# Side-chain swaps in a nanobody against a Sphingomonas YozE family protein

The target is a YozE family protein from an unclassified Sphingomonas: MTMFSATDDRYLKTEQPFGRWLIGQVAREDAIGALARSAKADSKFPKDGDFEAISRRLNDLQAEGEMHVALEDAEGAWLSS

The starting nanobody, numbered sequentially along its chain: QVKLQESGGGLVQPGESLTLSCAVSVRDFEVAFFGWYRQAPGKQREMVASITRTRFPAYLDSVKGRFTVSRDNTKNTVKLQMNSLKPEDTAIYYCNAIERERGGLEHYWGQGTQVTVSS

Predicted structure:
């Protein structure tokens, strides 16, 4: 099981906040793309947010489980980009 | 055939506690997400608590601090500890699991377990 934190060396080297990277993924044809399009349409989306901030927003919206799974996948993709 | 079985529901008084449990019949598949949902008569179903494979649990605001979700990946079980129960917690509680499969995500639902908190 992989956990990411603010002290992860890959995390420190990433130039875009996770939220800003995510809303840029709208062209993807997978679940990350669907999440990105929902995030871009959300006026309250935490664009400068980390995983926790975005997860809290999904909870506030009562997002379905697929969105939470997609968020985990998106963080992995962001850190590998 | 994957099946989810909820247990632990019942009738309790306000302030009491219950532990709900949900077990997946097949122990060798990877559960990406467990969710506890509830639905009271005449109301929309709402997600009460959820937990993914790698991240902290999430909770509905009205249960935060009272409910705790946990999972045992060895046994593919999820539990919901419900403390300080209130009449508004009265509902049928459903377990949801999401499995990763070739071609996407598969959803599984339990049949539900009744939780009743009397006044």
């Amino acid at each position: 099981m992989t956990m990411f934190s603010a002290t992860d060396d890959r995390y420190l080297k990433t130039e875009q906040p996770f939220g800003r990277w995510l809303i840029g993924q709208v062209a993807r044809e997978d679940a990350i793309g669907a999440l990105a399009r929902s995030a871009k349409a959300d006026s309250k989306f935490p664009k400068d947010g980390d995983f926790e901030a975005i997860s809290r927003r999904l909870n506030d919206l009562q997002a379905e489980g697929e969105m939470h799974v997609a968020l985990e996948d998106a963080e992995g993709a962001w850190l590998s980009s | 055939q994957v099946k989810l079985q909820e247990s632990g529901g019942g009738l309790v008084q306000p302030g009491e506690s219950l532990t709900l449990s949900c077990a997946v019949s097949v122990r060798d598949f990877e559960v990406a997400f467990f969710g506890w949902y509830r639905q009271a008569p005449g109301k929309q179903r709402e997600m009460v608590a959820s937990i993914t494979r790698t991240r902290f649990p999430a909770y509905l605001d009205s249960v935060k601090g009272r409910f705790t979700v946990s999972r045992d990946n060895t046994k593919n079980t999820v539990k919901l500890q419900m403390n300080s129960l209130k009449p508004e917690d009265t509902a049928i509680y459903y377990c949801n699991a999401i499995e990763r499969e070739r071609g996407g995500l598969e959803h599984y639902w339990g049949q539900g377990t009744q939780v009743t908190v009397s006044s």

Nothing here is measured; every structure and outcome is a computer prediction.

## Gly104→Glu

What does Gly104→Glu do in the nanobody's CDR3? Predicted binding stays about the same. Neither residue makes a lasting contact with the target, so the added charge seems to have no partner. The starting design remains the running best.

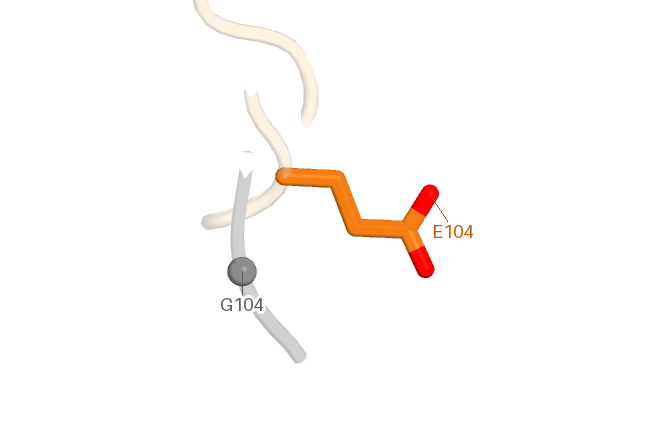
Gly104→Glu, with the old residue gray and the new orange; target residues, blue in close-ups, are too distant to appear here. Here and below, any dashes link polar atoms that lie close in one sampled model; the text counts only contacts that most of the models share.

## Arg55→Phe

How does Arg55→Phe, a charge traded for an aromatic ring in CDR2, fare? By the score it is level with the running best, and it is dropped. Neither side chain steadily engages the target.

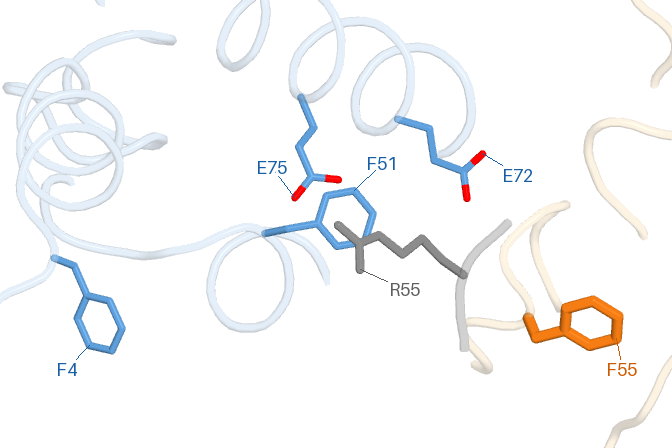
Arg55→Phe, with target Phe4, Phe51, Glu72 and Glu75.

## Arg55→Leu

And a branched hydrocarbon there, Arg55→Leu? The design is about as likely to bind, by the model, so arginine stays. Leucine also finds no steady partner, and a new contact between framework Met47 and target His68 brings no evident benefit.

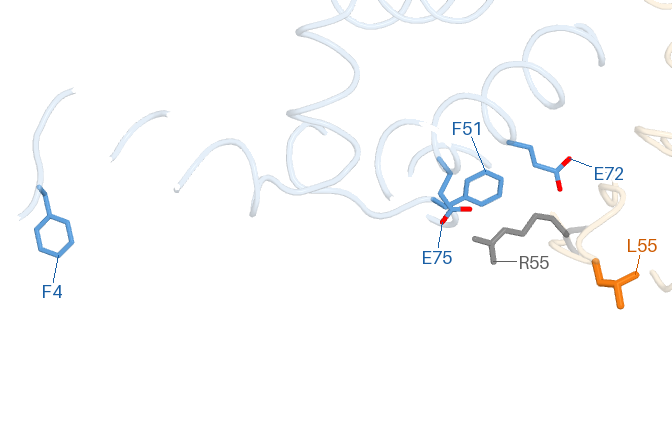
Arg55→Leu, with target Phe4, Phe51, Glu72 and Glu75.

## Thr54→Val

What happens when Thr54→Val replaces a CDR2 hydroxyl with a methyl? Predicted binding hardly moves, and threonine stays. Valine still rests against target Glu72 but loses threonine's side-chain and backbone hydrogen bonds to it, while binder Met47 gains contact with target His68. Those bonds appear dispensable.

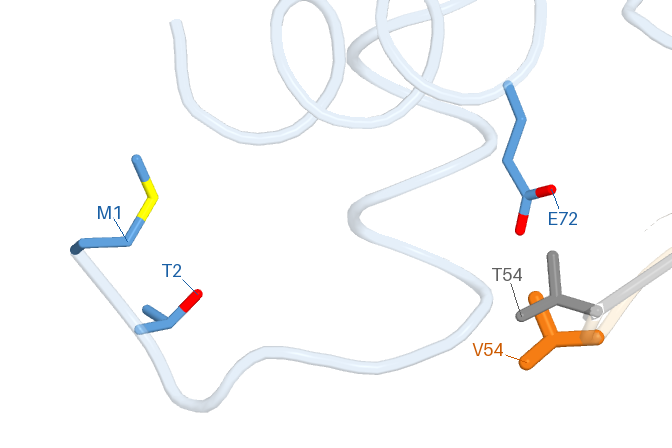
Thr54→Val, with target Met1, Thr2 and Glu72.

## Leu105→Lys

What comes of a positive charge in CDR3, through Leu105→Lys? Predicted binding is weaker, and the swap is discarded. Leucine lies against target Glu66 and Val69; with lysine, the model cannot place the nanobody reliably. Losing a nonpolar contact may be the cause, but there are no dependable new contacts to judge by.

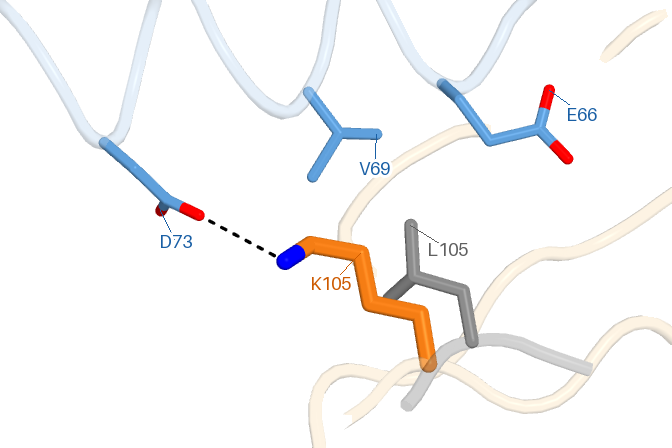
Leu105→Lys, with target Glu66, Val69 and Asp73.

## His107→Ser

What if His107→Ser shrinks a CDR3 side chain? The design is more likely to bind, by the model, and becomes the running best. Histidine presses against target Glu66 and hydrogen-bonds to it, whereas serine only grazes it. The contacts do not explain the gain.

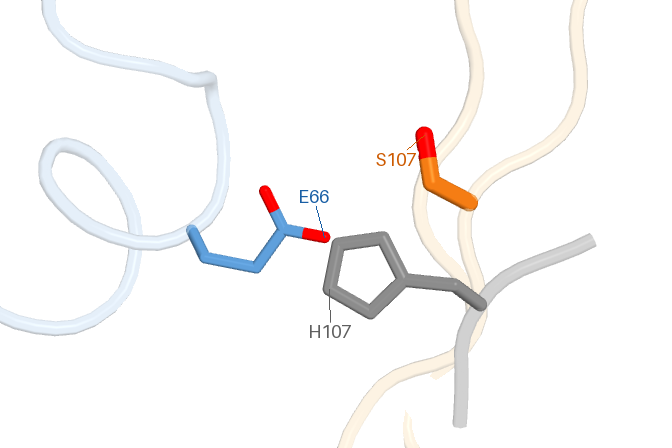
His107→Ser, with target Glu66.

## Thr54→Ser

How does Thr54→Ser, keeping the hydroxyl and shedding the methyl, compare? It roughly ties by the score and is not kept. Serine preserves the hydrogen bonds to target Glu72 but loses the close packing, and binder Tyr59 gains a backbone hydrogen bond to target Asn59. Taken with valine, this suggests that neither threonine's hydroxyl nor its methyl is essential.

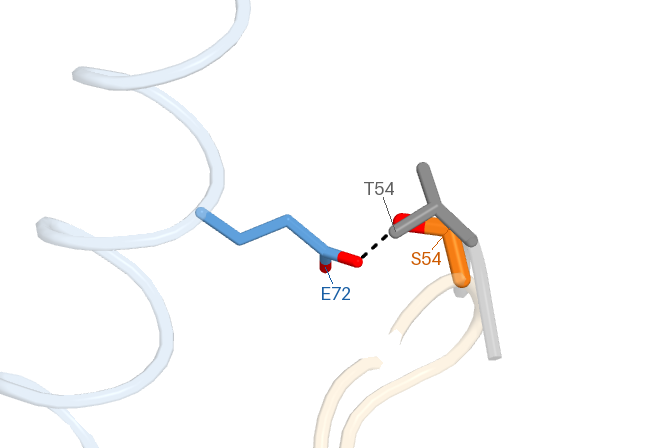
Thr54→Ser, with target Glu72.

## Thr52→Leu

What does a larger, nonpolar residue in CDR2, Thr52→Leu, bring? Predicted binding is stronger, and the swap joins Ser107 in the running best. Leucine gives up threonine's hydrogen bond to target Glu72 but still touches that residue and also reaches Val69.

Elsewhere, binder Tyr37 hydrogen-bonds to the backbone of target Gly65, binder Arg45 forms a salt bridge with target Glu64, and binder Arg100 meets target Val69. Covering that valine more fully may be the benefit, though the new polar contacts could contribute.

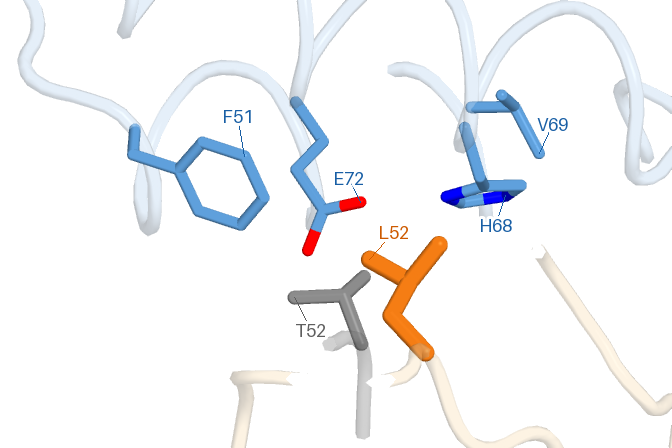
Thr52→Leu, with target Phe51, His68, Val69 and Glu72.

## Leu52→Arg

How does the same position respond to a charge, Leu52→Arg? The result is inferior by the score, so leucine stays. Arginine forms a salt bridge with the target's Glu52 but abandons leucine's contacts with Val69 and Glu72. Binder Arg53 gains a backbone hydrogen bond to target Glu72, while binder Arg100 loses its salt bridge to that residue and its contact with Val69. The new polar links apparently fail to repay these losses.

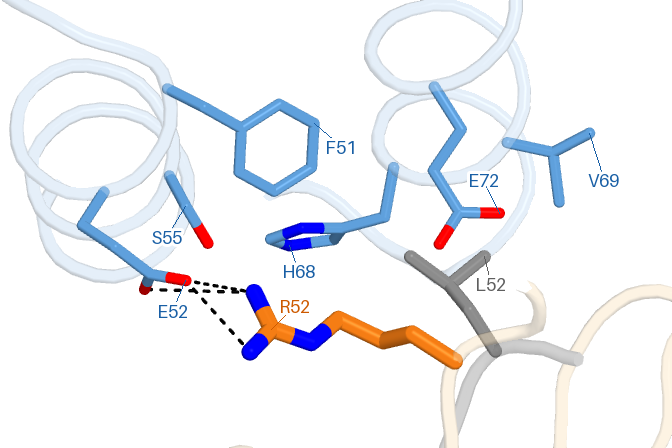
Leu52→Arg, with target Phe51, Glu52, Ser55, His68, Val69 and Glu72.

## Ala58→Asn

What follows when Ala58→Asn adds an amide to CDR2? The design is far more likely to bind, by the model, and takes over as the running best. Alanine only brushes target Asn59; asparagine settles against it and hydrogen-bonds to target Ser55. A short, neutral amide plausibly suits this polar stretch of helix.

The binder's other hydrogen bonds shift too. Tyr37 moves from the backbone of target Gly65 to Glu64, and the backbones of Met47 and Tyr59 bond to target Gln62 and Asn59, respectively. Binder Thr54 loses a bond to target Glu72, as does Ser107 to target Glu66.

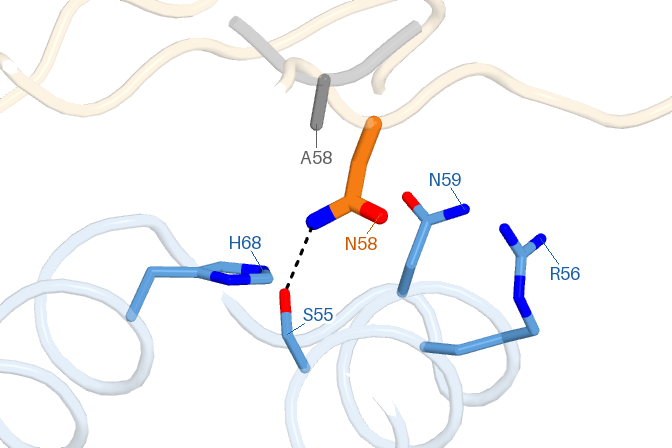
Ala58→Asn, with target Ser55, Arg56, Asn59 and His68.

## Leu105→Tyr

Back in CDR3, what does Leu105→Tyr change? It is superior by the score and is carried forward. Tyrosine keeps leucine's contacts with target Glu66 and Val69, extends to Ala31 and Ala70, and hydrogen-bonds to Asp73 and the backbone of Ala70. A ring with a polar tip seems well matched to small nonpolar residues bordered by hydrogen-bond acceptors.

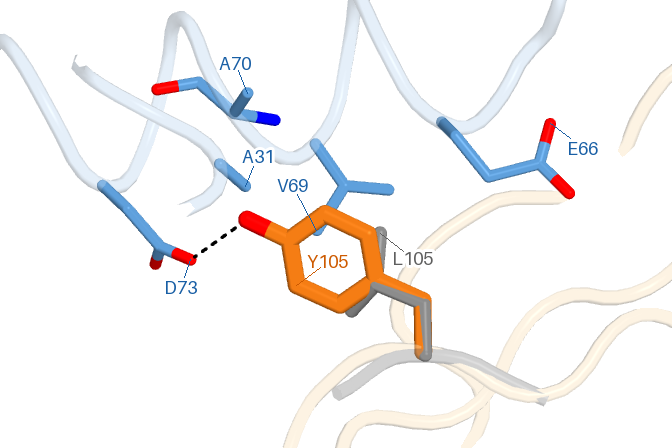
Leu105→Tyr, with target Ala31, Glu66, Val69, Ala70 and Asp73.

## Asn58→Lys

What if Asn58→Lys exchanges the CDR2 amide for a long, charged chain? Predicted binding weakens, and asparagine is retained. Lysine still touches target Asn59 and gains a salt bridge to target Glu52, while binder Leu52 picks up target His68. The hydrogen bond to target Ser55 disappears, however, and it may be worth more than a salt bridge made by a flexible side chain.

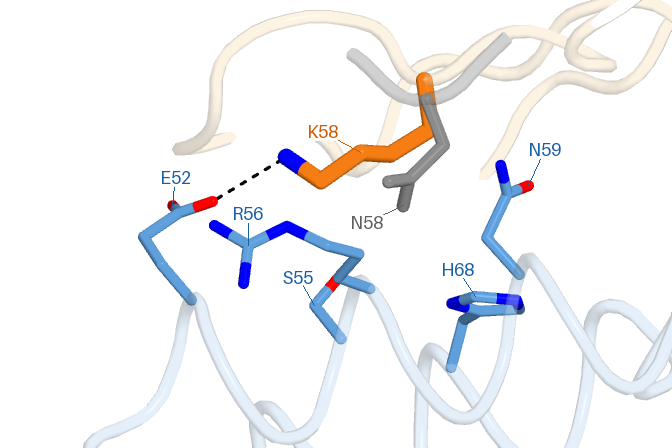
Asn58→Lys, with target Glu52, Ser55, Arg56, Asn59 and His68.

## Tyr105→Trp

How does a bigger ring in CDR3, Tyr105→Trp, perform? By the model, the design is less likely to bind, so tyrosine stays. Tryptophan covers the same target residues, Ala31, Glu66, Val69 and Ala70, without the hydrogen bonds to Asp73 and the Ala70 backbone. Tyrosine's advantage therefore probably rests partly on its hydroxyl.

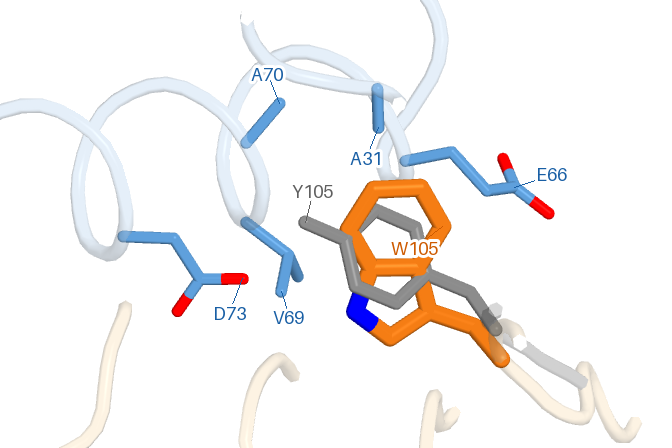
Tyr105→Trp, with target Ala31, Glu66, Val69, Ala70 and Asp73.

## Phe33→Thr

What happens in CDR1 when Phe33→Thr puts a small polar residue in place of a ring? Predicted binding is far weaker, and the swap is rejected. Phenylalanine spans target Gly65, His68 and Val69, whereas threonine reaches only Val69. Glycine leaves an open patch on a helix, which a broad ring is likely to cover better.

The change spreads through the binder. Ala32 loses target Val69, and Tyr37 keeps only a packing contact in place of its hydrogen bond to target Glu64. Met47 loses its backbone bond to target Gln62, although it and Leu52 now touch target His68.

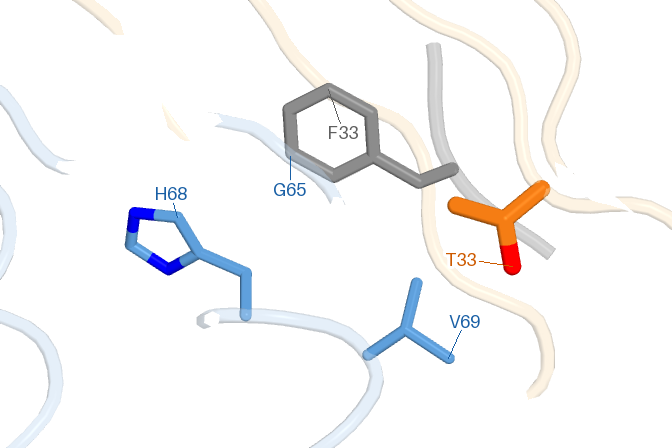
Phe33→Thr, with target Gly65, His68 and Val69.

## Tyr59→Phe

What is the effect of removing a CDR2 hydroxyl with Tyr59→Phe? The two designs are about equal by the score, and the running best stands. Both residues hydrogen-bond to target Asn59 through their backbone, which presumably leaves the hydroxyl little to do.

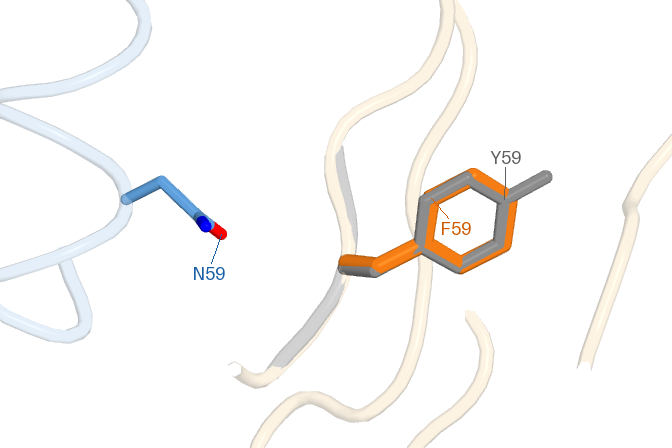
Tyr59→Phe, with target Asn59.

## Ile98→Val

And trimming a carbon from CDR3, with Ile98→Val? Predicted binding is essentially unchanged, and isoleucine stays. Valine meets the same target residues, Gly65, Glu66 and Val69. Hydrogen bonds from binder Tyr37 to target Glu64 and from binder Tyr105 to the target's Ala70 backbone vanish, which suggests that neither is crucial.

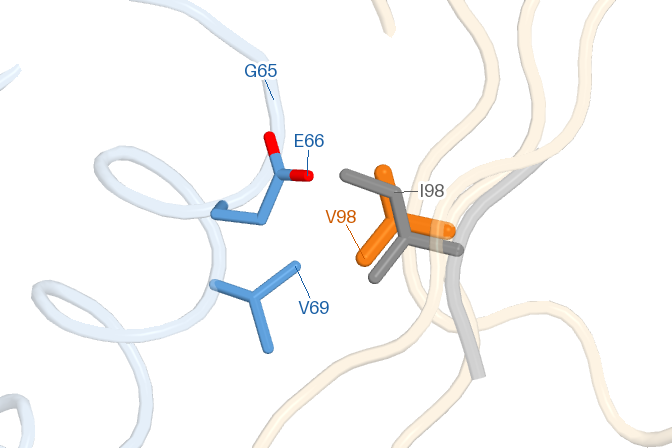
Ile98→Val, with target Gly65, Glu66 and Val69.

## What does this target want from a binder?

The overall best design carries Thr52→Leu + Ala58→Asn + Leu105→Tyr + His107→Ser. By the model, it is far more likely to bind than the start, and its interface is predicted with confidence.

Its sequence: QVKLQESGGGLVQPGESLTLSCAVSVRDFEVAFFGWYRQAPGKQREMVASILRTRFPNYLDSVKGRFTVSRDNTKNTVKLQMNSLKPEDTAIYYCNAIERERGGYESYWGQGTQVTVSS

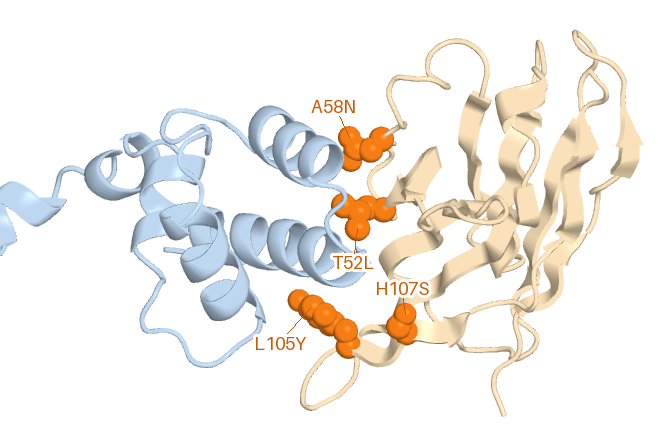
The whole final complex, with the target pale blue, the binder pale orange and the side chains that differ from the start as orange spheres.

The predictions favor covering the target helix around Gly65 and Val69 with nonpolar surface. On the binder, that means an aromatic ring at 33, leucine at 52, isoleucine or valine at 98, and tyrosine at 105, whose hydroxyl can reach target Asp73. Alongside them, binder Arg100 pairs with target Glu72 and Asp73, though no swap tests its worth. The predictions also favor a neutral amide at binder position 58, facing target Ser55 and Asn59, and serine over histidine at 107, for reasons that remain unclear.

They disfavor replacing binder Phe33 with a small residue such as threonine, or enlarging Tyr105 to tryptophan. Although the target surface is acidic, the positive residues tried at binder positions 52, 58 and 105 all weaken predicted binding, even where a salt bridge forms. The swaps tried at binder positions 54, 55, 59 and 104 make little difference.